User: A lone tyrosine sits among the mostly charged residues of a site on my target, an ArnR1-like winged helix-turn-helix domain-containing protein from TACK group archaea.

The target is: MRRKYRSHVGILLDILRAIDSEGRATISRIILIANIPYERLKPYLEKLLREGYIREVFESEKKLYEVTEKGYKLMHELQMIKRVFDRLGFPL

The starting nanobody is: QVQLVESGGGLVQAGGSLRLSCAASGFTFSITKMAWYRQAPGKEREWVAAIQPKNDYTKYADSVKGRFTISRDNAKNTVYLQMNSLKPEDTAVYYCYVNSDDIYWGQGTQVTVSA

Folding the sequences together gives this model.
Amino acid sequence: MRRKYRSHVGILLDILRAIDSEGRATISRIILIANIPYERLKPYLEKLLREGYIREVFESEKKLYEVTEKGYKLMHELQMIKRVFDRLGFPL
Amino acid sequence: QVQLVESGGGLVQAGGSLRLSCAASGFTFSITKMAWYRQAPGKEREWVAAIQPKNDYTKYADSVKGRFTISRDNAKNTVYLQMNSLKPEDTAVYYCYVNSDDIYWGQGTQVTVSA
């Protein structure tokens, strides 16, 4: 079930979950799983990279993304917030 | 229904070893990345290790590299954490984790490392 909009928290969690579920994710897989077009994804991805929550990994000739140890900590924090909102019936 | 059941925790002296197991059901284990987290008293839950479903690619938190080994047996739907050279700092409840249609946690298994 898709919401009409997502908060920054919701979008960040969806991106991190998409990368985490893949282990190492291409940008095309992140777009698909997190359900976010490239132009909206790009600034989030750049910030996550800059802050060290994700890193680039090169496998053969493909650029992949993976969640760092710092990124797993952020993802867990965001998931705890989501759990509270879900219990209250307020979507992120 | 997704279920994750951890076992193998206990009390061990520093320098000792334990092997944790997580029996999984309710999802297609063989295509799903698995991970371990831990939570020490008064601290936030932290990521420990992860293993991909294929090629057994593994990742570890810096604090456990070289001491812990994550592995999986797809025939038994089980993920393992071999913990060697245990330190008092490794004392925590250890949780099995999966990120599938949602994030699911096991109930946890207590690991206590005495000096």

How do they meet?

Expert: Every structure and binding outcome here is predicted by a model, not measured. Numbering is sequential along each chain, without an antibody scheme.

That tyrosine, the target's Tyr72, lies against the binder's framework Trp47. The binder's Lys33, Tyr97 and Asn99 hydrogen-bond to target Asp20. CDR2 reaches the target's Arg24 and Glu66, and CDR3 its Arg17, Gln79 and Arg83.

User: The first trial makes Y97S, S100E and I103L in CDR3. What happens?

Expert: The variant is a far poorer predicted binder, with no reliable pose. Serine is probably too short to replace Tyr97's hydrogen bond to target Asp20, but any of these mutations could be responsible.

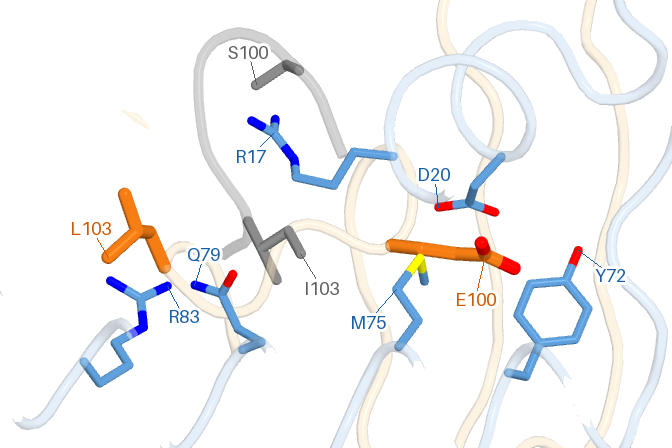
S100E and I103L overlaid on the earlier pose, with old side chains gray, new ones orange, and target residues including Arg17, Gln79 and Arg83 blue. Throughout, dashed lines are the polar contacts of just the one model drawn; some don't hold up in repeat predictions, and the text doesn't count them.

User: What about Y57W with N99T?

Expert: This too is a much poorer predicted binder. Tyr57 hydrogen-bonds to target Arg24, and Asn99 to target Arg17 and Asp20. The replacements may not fit those partners, though their placement is uncertain.

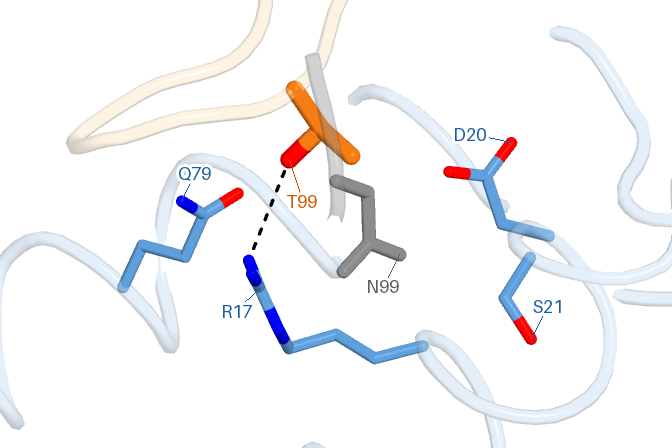
N99T beside target Arg17 and Asp20.

User: And A50V with K59L, in CDR2?

Expert: They make a far poorer predicted binder, without a dependable pose. Ala50 has no steady contact, whereas Lys59 bonds to target Glu66 and the backbone of target Val67. Leucine lacks the charged amine those interactions use.

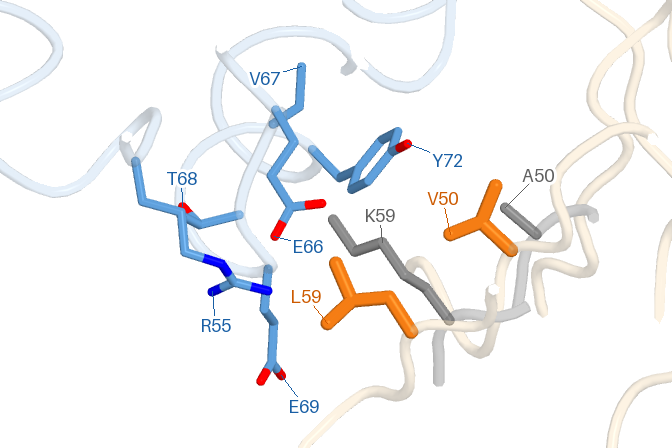
A50V and K59L near target Glu66, Val67 and Tyr72.

User: How do K33T, Q52Y and N99D fare?

Expert: The result is about as good a predicted binder as the start, which remains the current lead. Where Gln52 only grazes the target, Tyr52 hydrogen-bonds to its Asp20 and Tyr72, formerly the partners of Lys33. Thr33 bonds to the backbone of target Ser21, and Asp99 forms a salt bridge with target Arg17. Tyr97 lets go of target Asp20, so gains and losses may cancel.

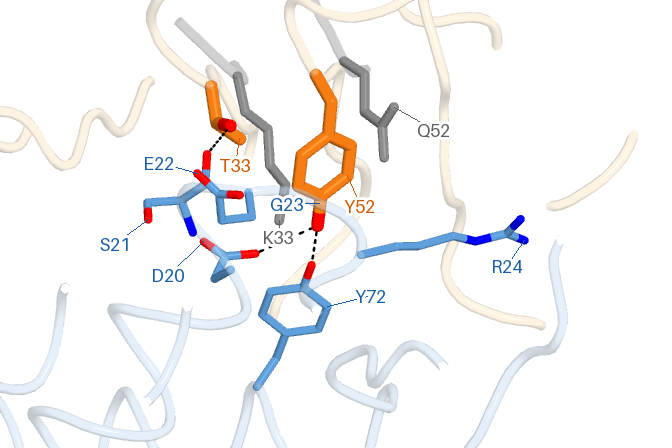
Q52Y and K33T around target Asp20, Ser21 and Tyr72.

User: And K33N, Q52Y and N99D?

Expert: This is a far better predicted binder and becomes the current lead. Tyr52 and Asp99 behave much as in the previous trial, but Asn33 in CDR1 bonds to the target backbone at Asp20 as well as Ser21. Lys54 also gains a salt bridge with target Glu22, and Lys59 engages target Tyr72.

Only position 33 separates these two variants, so asparagine beats threonine in this setting, perhaps because its amide reaches further. The individual contributions of Q52Y and N99D are not separated here.

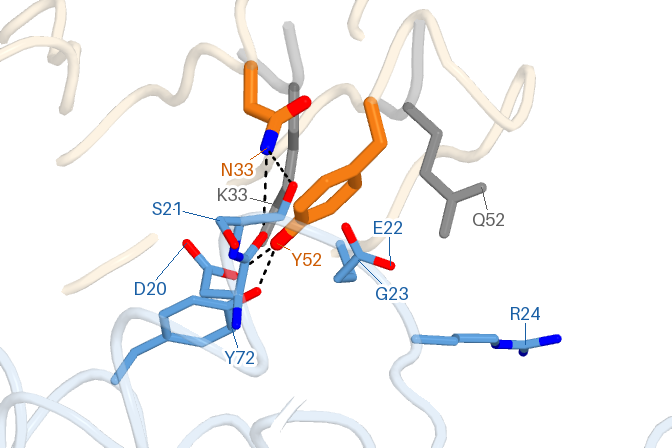
K33N and Q52Y around target Asp20, Ser21 and Tyr72.

User: From that lead, what do N55D, Y57Q and I103L do?

Expert: They give a much poorer predicted binder. Tyr57 lies against target Arg24 and hydrogen-bonds to it and target Glu66, while Gln57 hardly reaches the surface. Position 55 still lacks steady contact, and Leu103 keeps isoleucine's partners. The missing ring is a plausible cause, though Lys54's salt bridge also disappears.

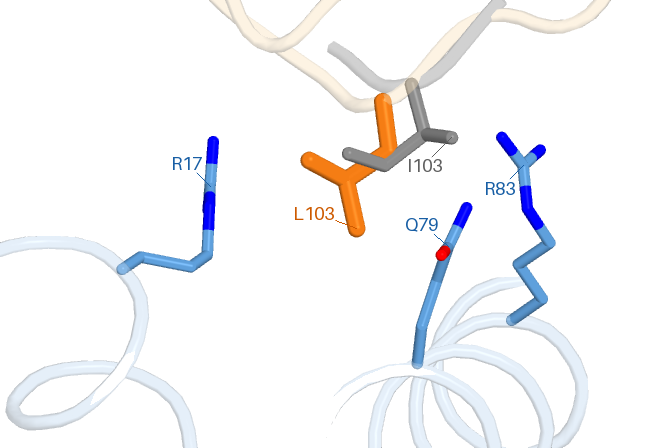
I103L beside target Arg17, Gln79 and Arg83.

User: What does Y52H do alone?

Expert: That one mutation yields a far poorer predicted binder. Histidine still touches target Gly23 but loses tyrosine's hydrogen bonds to target Asp20 and Tyr72, and the salt bridges of binder Lys54 and Lys59 go too. Tyrosine's longer reach and hydroxyl seem to anchor CDR2.

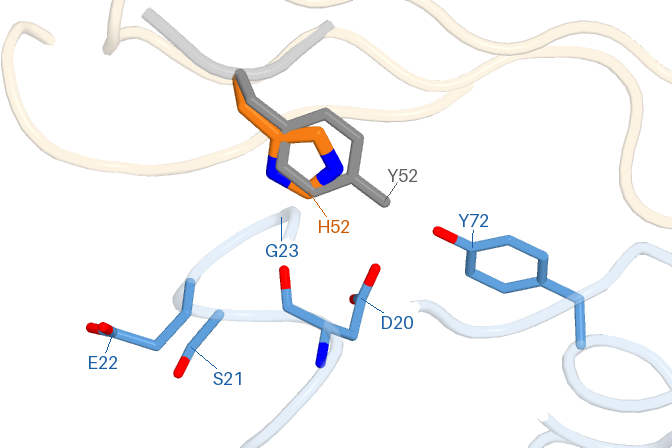
Y52H near target Asp20, Gly23 and Tyr72.

User: And Y52H together with Y57Q?

Expert: Again the design is a far poorer predicted binder than the current lead. His52 finds the backbone of target Asp20 but misses target Tyr72. Gln57 rests against target Arg24 without the hydrogen bonds Tyr57 makes.

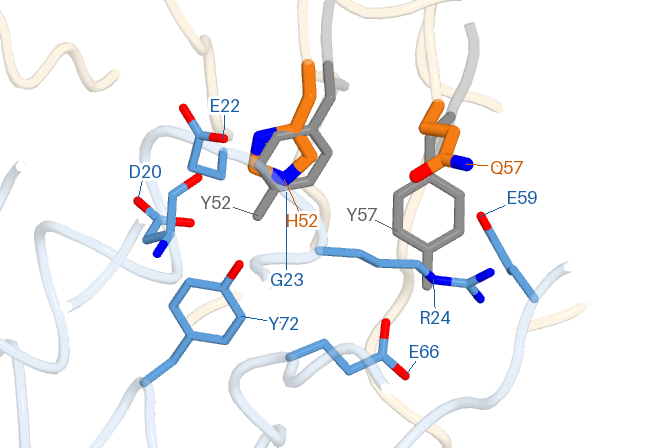
Y52H and Y57Q near target Asp20, Arg24 and Tyr72.

User: What comes of N55D, Y57V and K59Y?

Expert: A much poorer predicted binder, which cannot be placed with confidence. Removing both Tyr57's ring from target Arg24 and Lys59's charge from target Glu66 probably strips CDR2 of much of its hold.

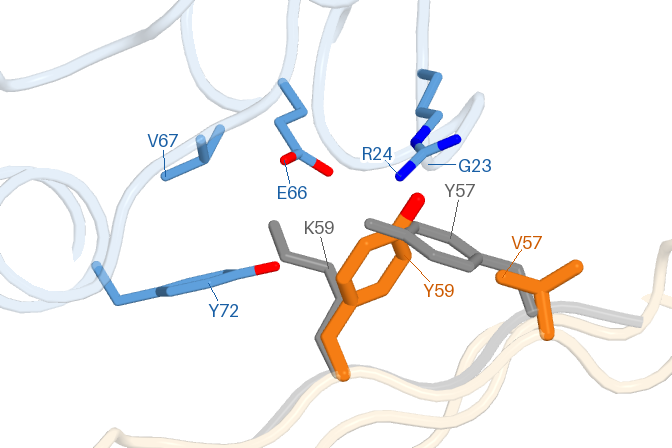
K59Y and Y57V overlaid on the earlier pose, near target Arg24, Glu66 and Tyr72.

User: How about S100A?

Expert: It is a comparable predicted binder and is not carried forward. Ser100 only brushes target Arg17, and alanine makes no lasting contact, so the hydroxyl appears dispensable.

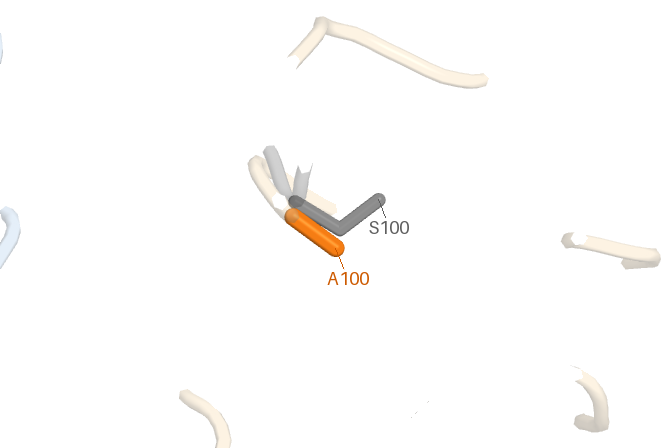
S100A, with no target residue close enough to draw.

User: What of Y52H with D99E?

Expert: The pair makes a far poorer predicted binder, with no trustworthy pose. Glutamate keeps the charge that Asp99 offers target Arg17 but adds length. Since Y52H is damaging alone, D99E cannot be judged.

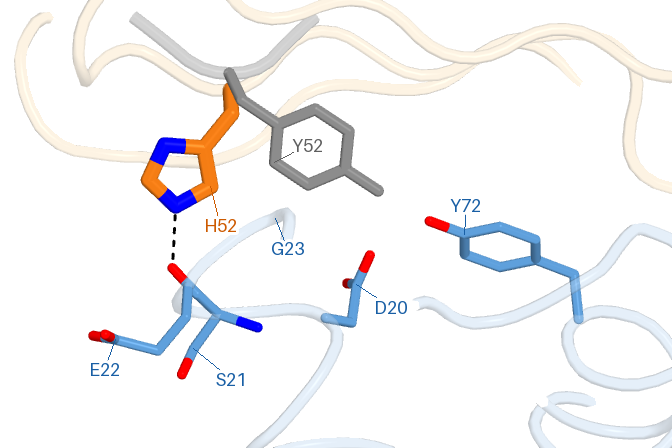
Y52H beside target Asp20, Gly23 and Tyr72.

User: And Y52I, N55R and Y104W?

Expert: This variant is a much poorer predicted binder. Arg55 gains packing against target Gly23 and Arg24 and a salt bridge with target Glu59, while Trp104 merely skims target Arg83. Ile52 cannot supply tyrosine's hydrogen bonds, a loss that likely outweighs those gains.

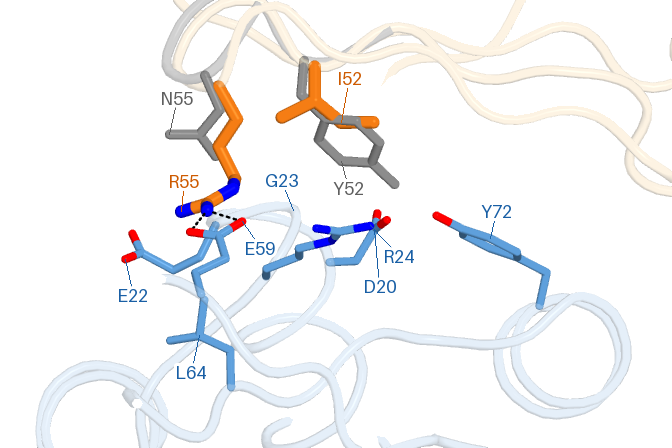
Y52I and N55R among target Asp20, Gly23, Arg24 and Glu59.

User: What happens with N55V and Y57F?

Expert: They produce a far poorer predicted binder whose pose is unresolved. Phenylalanine lacks the hydroxyl that Tyr57 can offer target Arg24 and Glu66. Alternatively, although Asn55 has no steady contact, a branched valine there could distort the loop.

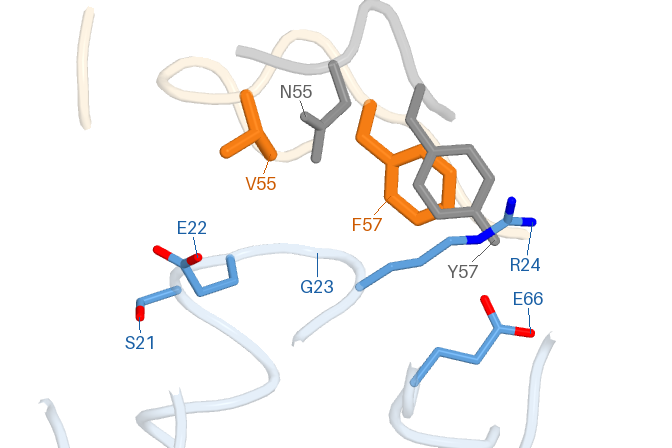
Y57F and N55V near target Glu22, Arg24 and Glu66.

User: In CDR3, what about Y97R, D99E and I103V?

Expert: That is also a far poorer predicted binder, with no settled pose. In the current lead, Tyr97 and Ile103 contact target Gln79, and Asp99 pairs with target Arg17. Arginine may be unwelcome near this positive patch, but the mutations cannot be disentangled.

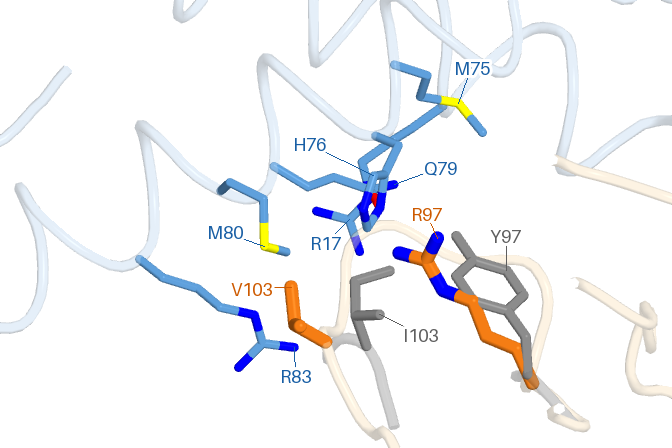
I103V and Y97R overlaid on the earlier pose, near target Arg17, Gln79 and Arg83.

User: And Y52A with K59L?

Expert: The outcome is a much poorer predicted binder, lacking a credible pose. Both original side chains hydrogen-bond to target Tyr72 and to an acidic target residue, which neither nonpolar replacement can do.

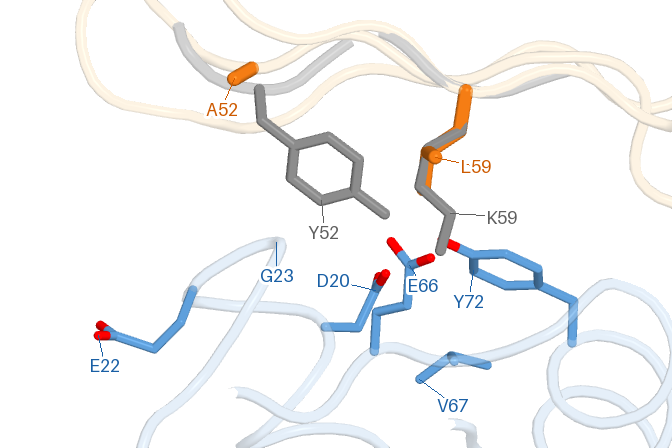
K59L and Y52A overlaid on the earlier pose, near target Asp20, Glu66 and Tyr72.

User: What does F29S do in CDR1?

Expert: It makes a better predicted binder, now the current lead. Neither residue at position 29 steadily touches the target, so direct contacts do not explain it. The loops may settle differently, since Thr32, Tyr52 and Lys59 gain packing against target Ser21, Glu22 and Glu66 respectively, while Asn33 releases target Ser21.

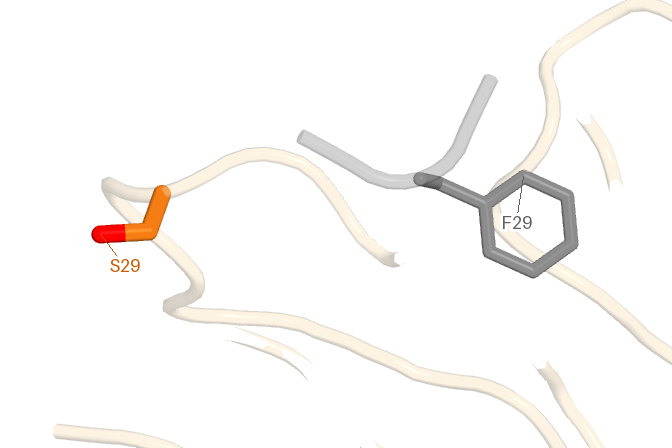
F29S with the old binder overlaid on the new pose and no target residue close enough to draw.

User: And adding K54R and I103F?

Expert: Together they give a better predicted binder, and both are kept. Arg54 preserves lysine's salt bridge with target Glu22 without its close approach to the like-charged target Arg29. Phe103 extends isoleucine's packing from target Arg17 and Gln79 to target Lys82 and Arg83, whose long side chains plausibly suit a broad ring. Asp102 regains a salt bridge with target Arg83, while Tyr57 loses its bond to target Glu66. Either mutation could account for the gain.

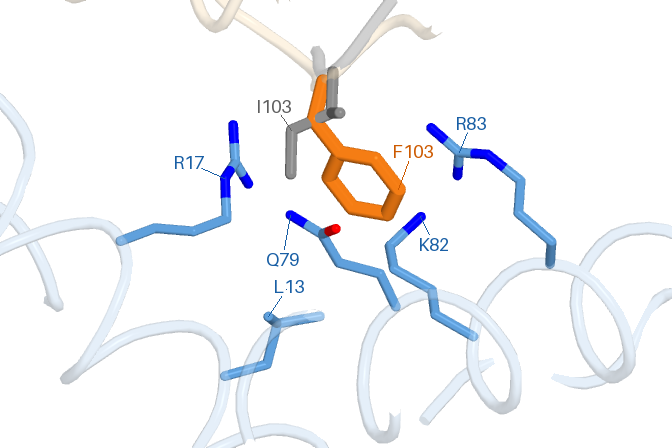
I103F among target Arg17, Gln79, Lys82 and Arg83.

User: Which design is best overall?

Expert: The one carrying F29S, K33N, Q52Y, K54R, N99D and I103F. It is a far better predicted binder than the start, with a confidently modelled interface.

Its sequence is: QVQLVESGGGLVQAGGSLRLSCAASGFTSSITNMAWYRQAPGKEREWVAAIYPRNDYTKYADSVKGRFTISRDNAKNTVYLQMNSLKPEDTAVYYCYVDSDDFYWGQGTQVTVSA

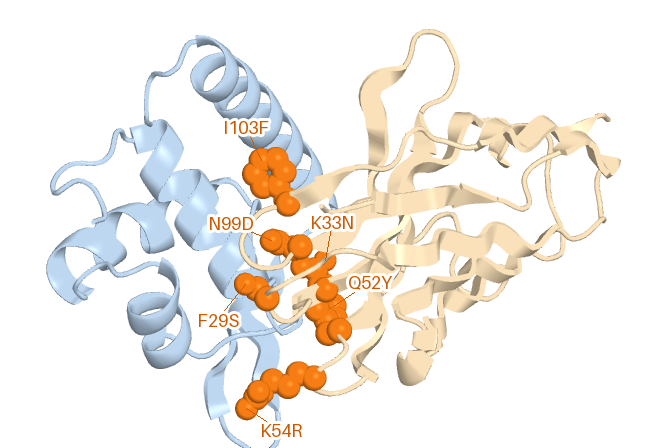
The final complex, with the target pale blue, the binder pale orange and side chains that differ from the start as orange spheres.

User: So what does this target want from a binder?

Expert: The predictions most clearly favor tyrosine at 52, linking target Asp20 and Tyr72, with asparagine at 33 against the target backbone. They also prefer serine to phenylalanine at 29, apparently indirectly.

With less certainty, because these positions change only in groups, they favor Tyr57 against target Arg24, a broad ring at 103, and complementary charges: Arg54 for target Glu22, Lys59 for target Glu66 and Asp99 for target Arg17. The framework's Trp47 and Trp105 cover target Tyr72 and His76 but are untested.

The predictions argue against shorter or nonpolar side chains at 52, and against combinations that replace Tyr57 or remove the positive charge at 59.